The target is a YdhG-like domain-containing protein from Microbacteriaceae.

Target sequence: MPDQTETFSADERKAMKTRAAELKKRENGDAEVRKIIDVMTDEEQAIALRIHEAILEQVPQLQPKLRYGQPAYYLDGTVLCFFMAASKYKTASSIFGFDDATRVRDGDMWPSSYAIQNLSTADEKRLLDLVKRAAG

Starting minibinder sequence: SFVEKVKEMAKDASPEEREKLEDELFDARGEKIIKKIKEAHEHGHGHGHSQEELARRIVEAMRSLMNKLSSALKSLQ

In silico complex, binder last:
């Protein structure tokens, strides 16, 4: 039995084009961020890549994009959080920070950034819980 | 001032041009800031000249630079 083929309305076609453009933009940003991670030190790559992949998988509303030549993650065109590689900034540890730390408020106390030397599975989960809270 | 100079450089720029300019200014100014902080740290004789203090000063300076650039570009609305 042949299936009946339905055409999409003008509004539906516009929504499909918009979604396709957003997916392409995300793929391009993912590729650009991965290129920068590839030139980090081995220790930095291990941390940055795990955070990057976890964000892309668990927080699909965030768009990966380079900011100041480093990994950053945008919500609706505004930077939400970012990674600062230790080797680029000449710091002892890499930093993962929130642009507006009030988004990760938990009562009267909240972090603005983390210094990261190693990223355990538990620490990764804790960090991603904060990113999800910041993203809303 | 730095903020006023950034505004002048960016006032007629497209959003894409402003973004590229922001990245370039951050890298250029940031490198100089980091160099100065490291030189001061190496020549200091007081308490708190640990690698942790150096890292804190660099992060604070770079986040301050980020804030200045963001503020300057937002004022061009």
């Amino acid at each position: 039995m042949p299936d009946q083929t339905e055409t999409f309305s003008a509004d539906e076609r516009k929504a499909m084009k918009t979604r396709a453009a957003e997916l392409k933009k995300r793929e391009n940003g993912d590729a650009e961020v991965r290129k920068i991670i590839d030139v980090m030190t081995d220790e930095e790559q291990a941390i940055a890549l795990r955070i990057h992949e976890a964000i892309l998988e668990q927080v699909p509303q965030l768009q990966p994009k380079l900011r100041y030549g480093q990994p950053a993650y945008y919500l609706d065109g505004t930077v939400l959080c970012f990674f600062m590689a230790a080797s680029k900034y000449k710091t002892a540890s890499s930093i993962f920070g929130f642009d507006d730390a009030t988004r990760v408020r938990d009562g009267d106390m909240w972090p603005s950034s983390y210094a990261i030397q190693n990223l355990s599975t538990a620490d990764e989960k804790r960090l991603l819980d904060l990113v999800k809270r910041a993203a809303g | 001032s730095f903020v006023e100079k950034v505004k002048e450089m960016a006032k007629d720029a497209s959003p894409e041009e402003r973004e590229k300019l922001e990245d370039e200014l951050f890298d250029a100014r940031g490198e100089k800031i980091i160099k100065k902080i490291k030189e001061a740290h190496e020549h200091g004789h007081g308490h708190g000249h640990s690698q942790e203090e150096l890292a804190r000063r660099i992060v604070e300076a770079m986040r301050s630079l980020m804030n200045k650039l963001s503020s300057a570009l937002k004022s061009l609305q």

All structures and binding effects here are model predictions, and experiments might show something different.

## Design 1: D23Y

D23Y in the binder's second helix is predicted to bind worse than its parent, the starting design. D23 hydrogen-bonds to the backbone of the target's Y68, whereas with tyrosine the binder cannot be placed with confidence. Losing that bond may be the cause, perhaps compounded by the bulk of the ring.

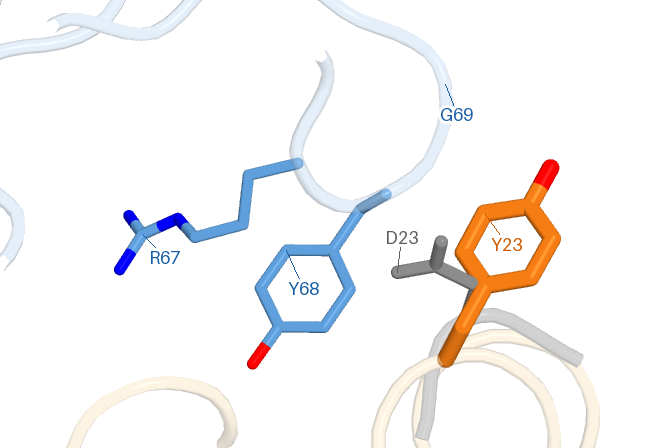
D23Y, with the old side chain in gray, the new one in orange and the target's R67, Y68 and G69 in blue. In every panel, a dashed line is a polar contact in that particular model; the text goes by what most predictions agree on, which may be fewer bonds.

## Design 2: D27E

D27E, a turn further along, performs about the same as the parent in silico. Either acid forms a salt bridge with the target's K88, whose flexible side chain presumably accommodates the extra length. The binder's M62 also picks up the target's M84, to no evident benefit, and D27 stays.

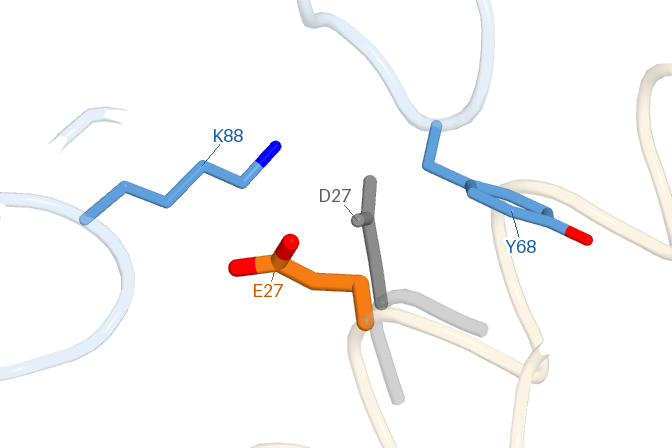
D27E with the target's Y68 and K88.

## Design 3: L69P

In the third helix, L69P underperforms the parent in silico. Leucine only grazes the target's Y68, yet the proline variant has no reliable binding mode. Proline lacks the amide hydrogen needed for helical hydrogen bonding, so the damage is probably to the helix itself.

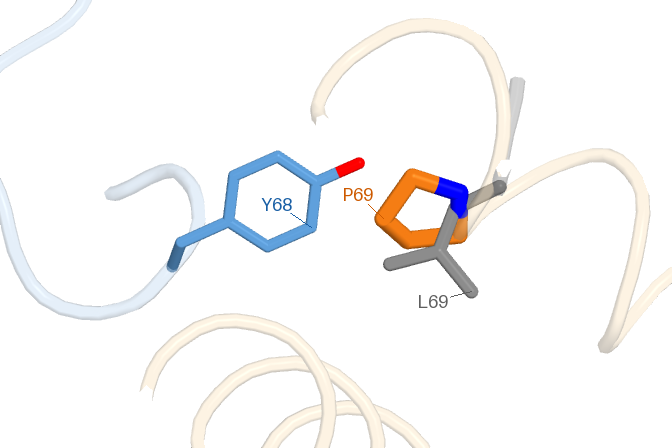
L69P beside the target's Y68.

## Design 4: R63L

R63L, also in the third helix, is predicted to bind far better. Arginine lies against the target's F82 and hydrogen-bonds to the backbone of F98. Leucine gives up that bond but touches both F82 and M84, a greasy patch that plausibly prefers an uncharged partner.

The binder also shifts. Its M66 reaches the target's F82, while its S70 and K74 engage the target's D99 through a hydrogen bond and a salt bridge. In exchange, the binder's F26, D27 and I34 let go of the target's Y89, K88 and K90, respectively. The gain may owe as much to this reseating as to leucine's own contacts. This design becomes the parent.

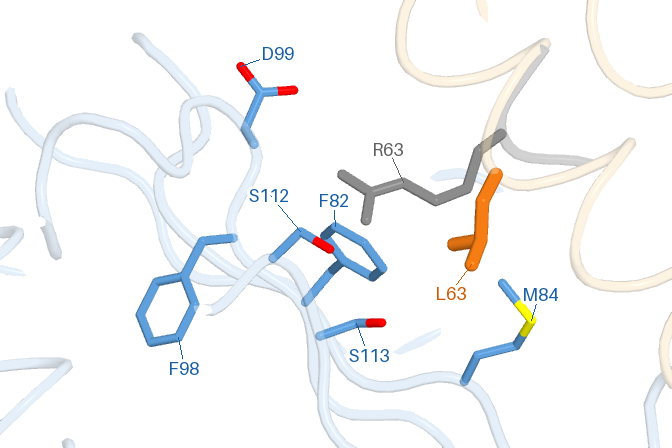
R63L among the target's F82, M84, F98 and D99.

## Design 5: M62H

M62H in the third helix is predicted to bind far worse than the new parent. Methionine rests on the target's Y89, and histidine touches both Y89 and M84. Although the binder's F26 regains Y89, its I34 and I58 lose that ring and its L63 loses M84. A rigid, polar imidazole seems to unsettle the hydrophobic packing around it.

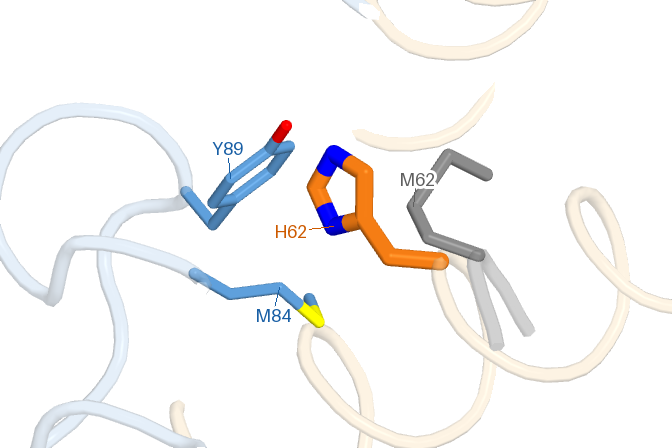
M62H with the target's M84 and Y89.

## Design 6: Q77H

At the binder's C-terminus, Q77H underperforms in silico. Glutamine just brushes the target's T78, and histidine makes no lasting contact. So marginal a change in contacts does not really explain the result.

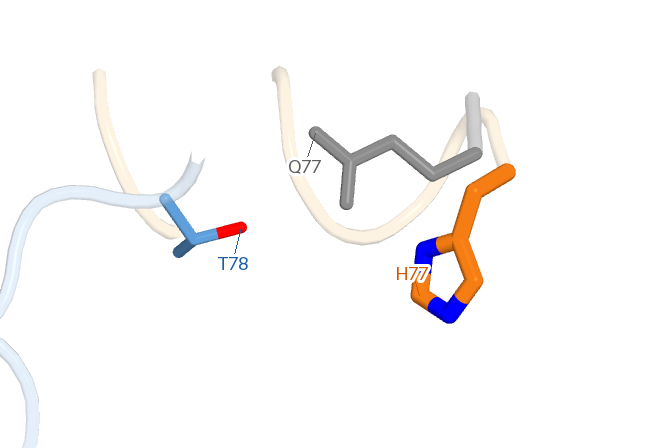
Q77H near the target's T78.

## Design 7: F26L

With F26L in the second helix, the design is predicted to bind far worse. The parent's phenylalanine sits against the target's Y68, while the leucine variant yields no trustworthy complex. Leucine is hydrophobic too, which suggests that the size and flat face of the aromatic ring matter.

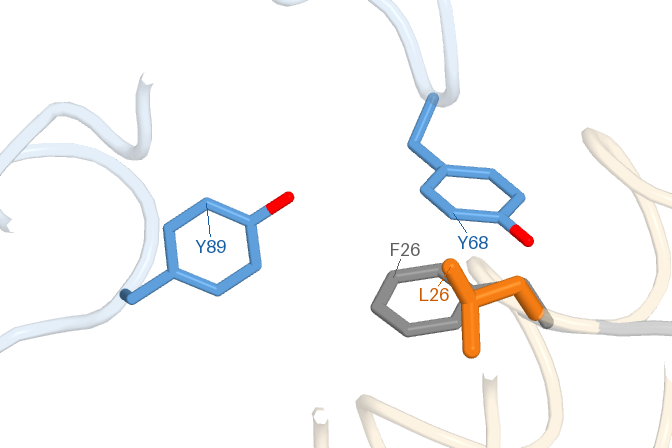
F26L with the target's Y68 and Y89.

## Design 8: M66L

M66L in the third helix underperforms by a wide margin in silico. Methionine spans the target's Y68, F82 and M84, but with leucine the binder's placement becomes uncertain. A slender, flexible chain may fit between these residues where a shorter, branched one cannot.

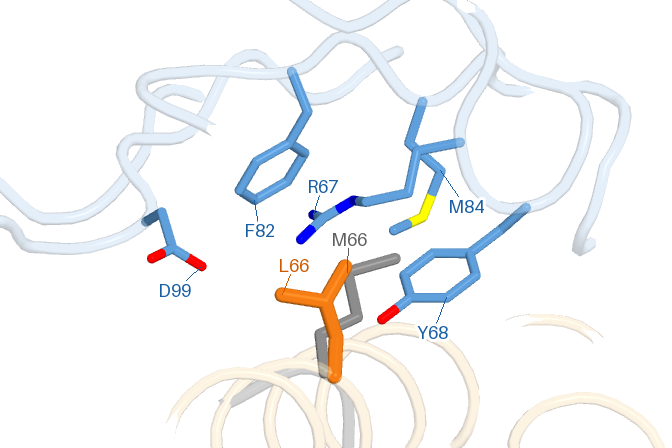
M66L, laid onto the parent's pose, with the target's Y68, F82 and M84.

## Design 9: G30M

G30M in the second helix outperforms the parent in silico. Glycine has no persistent contact, whereas methionine reaches the target's Y89. The binder's F26 returns to Y89, its D27 recovers the salt bridge with K88, and its A55 meets A92, though its I58 loses Y89 and its L63 loses M84. Methionine probably helps by covering the tyrosine ring, and it also favors a helix more than glycine does. The parent now carries R63L and G30M.

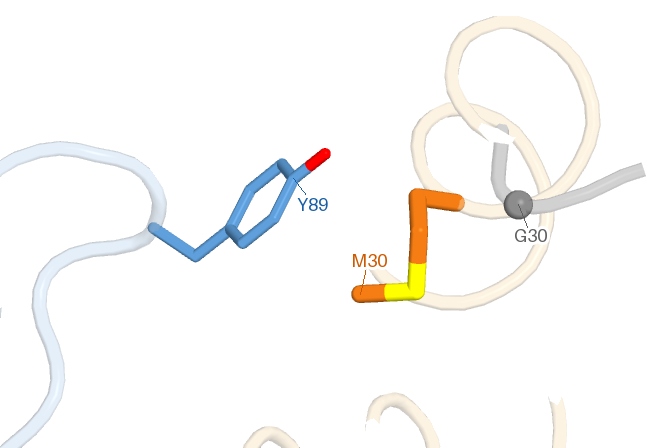
G30M beside the target's Y89.

## Design 10: M62H

On this background, M62H is predicted to bind far worse. The parent's methionine touches the target's M84 and Y89, and with histidine no dependable pose emerges. The added packing from the binder's M30 apparently cannot offset a polar ring here.

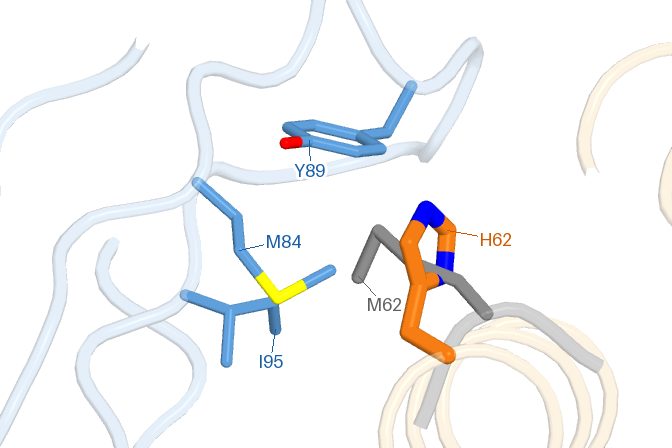
M62H with the target's M84, Y89 and I95.

## Design 11: S70N

S70N in the third helix is predicted to bind worse. Asparagine, like serine, hydrogen-bonds to the target's D99, but the binder's K74 loses its salt bridge to that residue. The binder's K38 also comes close to the target's K90, putting like charges together. The larger side chain may thus preserve its own bond at the expense of the surrounding electrostatics.

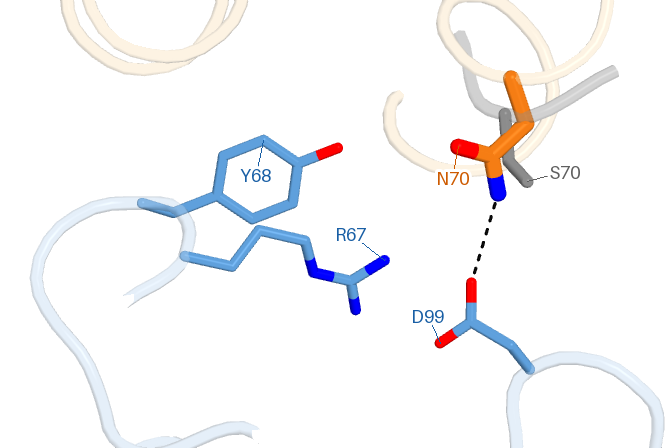
S70N with the target's R67, Y68 and D99.

## Design 12: M66F

M66F falls far below the parent in silico. Methionine here contacts the target's Y68 and F82, and phenylalanine leaves the binding mode unresolved. Taken with M66L, this suggests that hydrophobicity is not enough and that the site needs methionine's unbranched, adaptable shape.

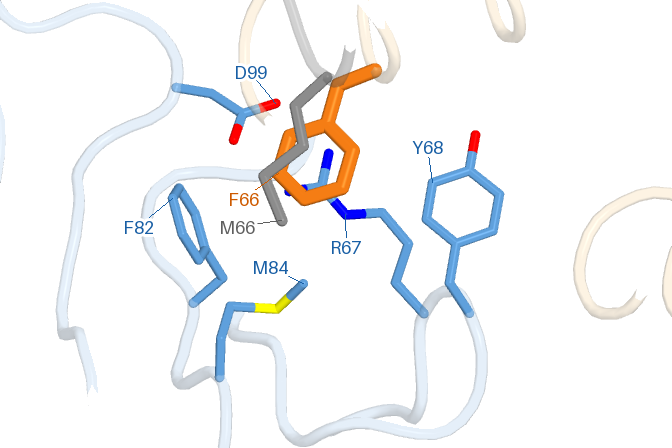
M66F with the target's Y68, F82 and M84.

## Design 13: D23G

D23G is predicted to bind worse than the parent. Aspartate leans on the target's Y68 and hydrogen-bonds to its backbone, while glycine hardly reaches it. Since both a larger and a smaller replacement do worse, the loss of aspartate's hydrogen bond is the likeliest common cause.

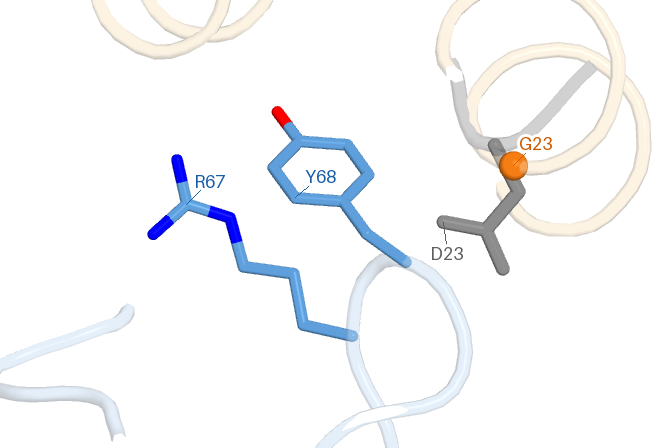
D23G with the target's R67 and Y68.

## Design 14: A55S

A55S, early in the third helix, is predicted to bind better. Serine keeps alanine's contacts with the target's T91 and A92 and adds a hydrogen bond to the A92 backbone. The binder's I58 also settles against T91. A small hydroxyl seems well suited to this target loop, satisfying a backbone group without crowding it. A55S joins R63L and G30M in the parent.

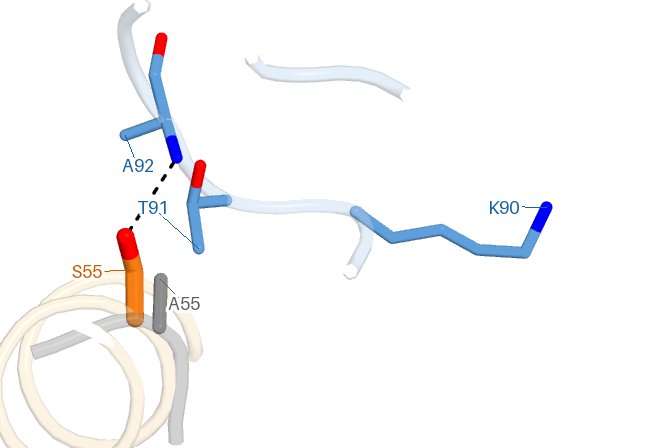
A55S with the target's K90, T91 and A92.

## Design 15: M62H

With S55 in place, M62H underperforms severely in silico. Methionine now contacts the target's M84, Y89 and I95, and histidine keeps M84 and Y89 but misses I95. The binder's M66 gains the target's R67, but its V59 loses T91 and its K74 loses the salt bridge to D99. The same outcome on different parents points to a site that wants a pliable, nonpolar side chain.

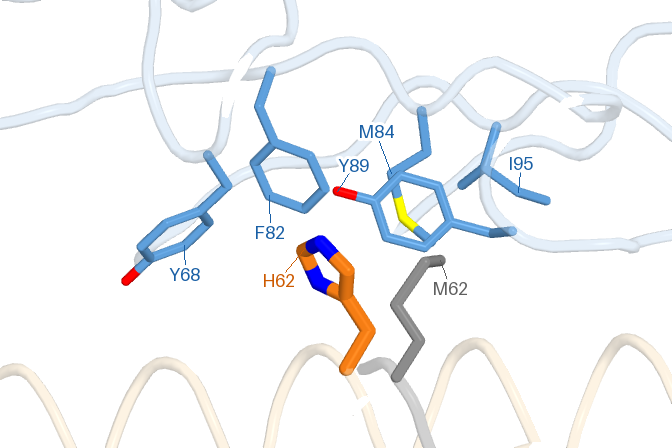
M62H among the target's Y68, F82, M84, Y89 and I95.

## Design 16: M30E

M30E is predicted to bind worse. Glutamate still lies against the target's Y89, but the binder's I34 loses that ring and its D27 loses the salt bridge to K88. Contacts gained elsewhere, from the binder's L63 and M66 to M84 and from its L69 to Y68, do not compensate. Reaching Y89 seems insufficient, and a charged tip is probably a poorer cover for the ring than methionine.

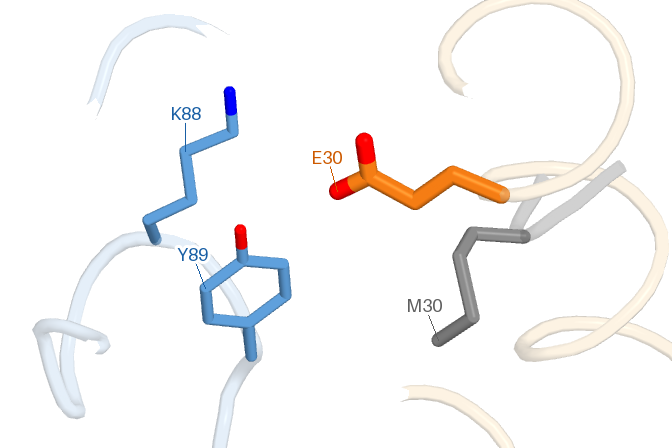
M30E with the target's K88 and Y89.

## Design 17: N67Y

N67Y in the third helix is predicted to bind about as well as the parent. Asparagine only skims the target's D99 and tyrosine finds no stable partner, so the position appears peripheral. The mutation is not kept.

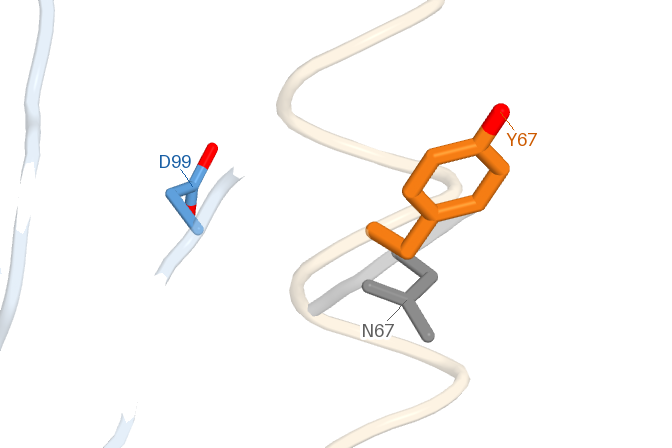
N67Y near the target's D99.

## What this target wants

The best design overall carries G30M, A55S and R63L. It has a confidently modelled interface and is predicted to bind far better than the starting design.

Final sequence: SFVEKVKEMAKDASPEEREKLEDELFDARMEKIIKKIKEAHEHGHGHGHSQEELSRRIVEAMLSLMNKLSSALKSLQ

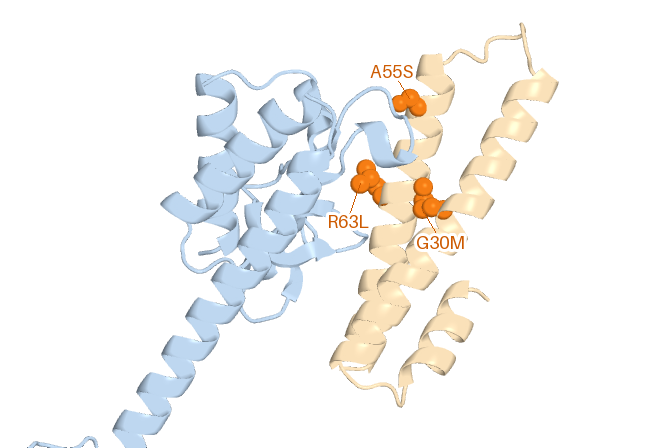
The final complex, with the target in pale blue, the binder in pale orange and the side chains that differ from the start as orange spheres.

The predictions favor a hydrophobic core, supplied by the binder's second and third helices, over the target's Y68, F82, M84, Y89 and I95. In the binder, that means an aromatic ring at F26, flexible methionines at M62 and M66, leucine in preference to arginine at 63, and a long nonpolar side chain at 30 to cover the target's Y89. The binder's I34, I58 and V59 extend this surface, though they are not varied here.

Around the core, the predictions favor well-placed polar groups. The binder's D23 and S55 hydrogen-bond to the target's backbone at Y68 and A92, its S70 and K74 share the target's D99, and either aspartate or glutamate at 27 pairs with the target's K88. The binder's E19 and E22, also untested, engage the target's K65 and Y68.

The binder changes to avoid, on these predictions, are histidine at 62, leucine at 26, and leucine or phenylalanine at 66, all of which cost heavily. Replacing D23 with tyrosine or glycine, putting glutamate at 30, enlarging S70 to asparagine and placing proline at 69 in the helix are also disfavored, as is histidine at 77, for reasons that remain unclear.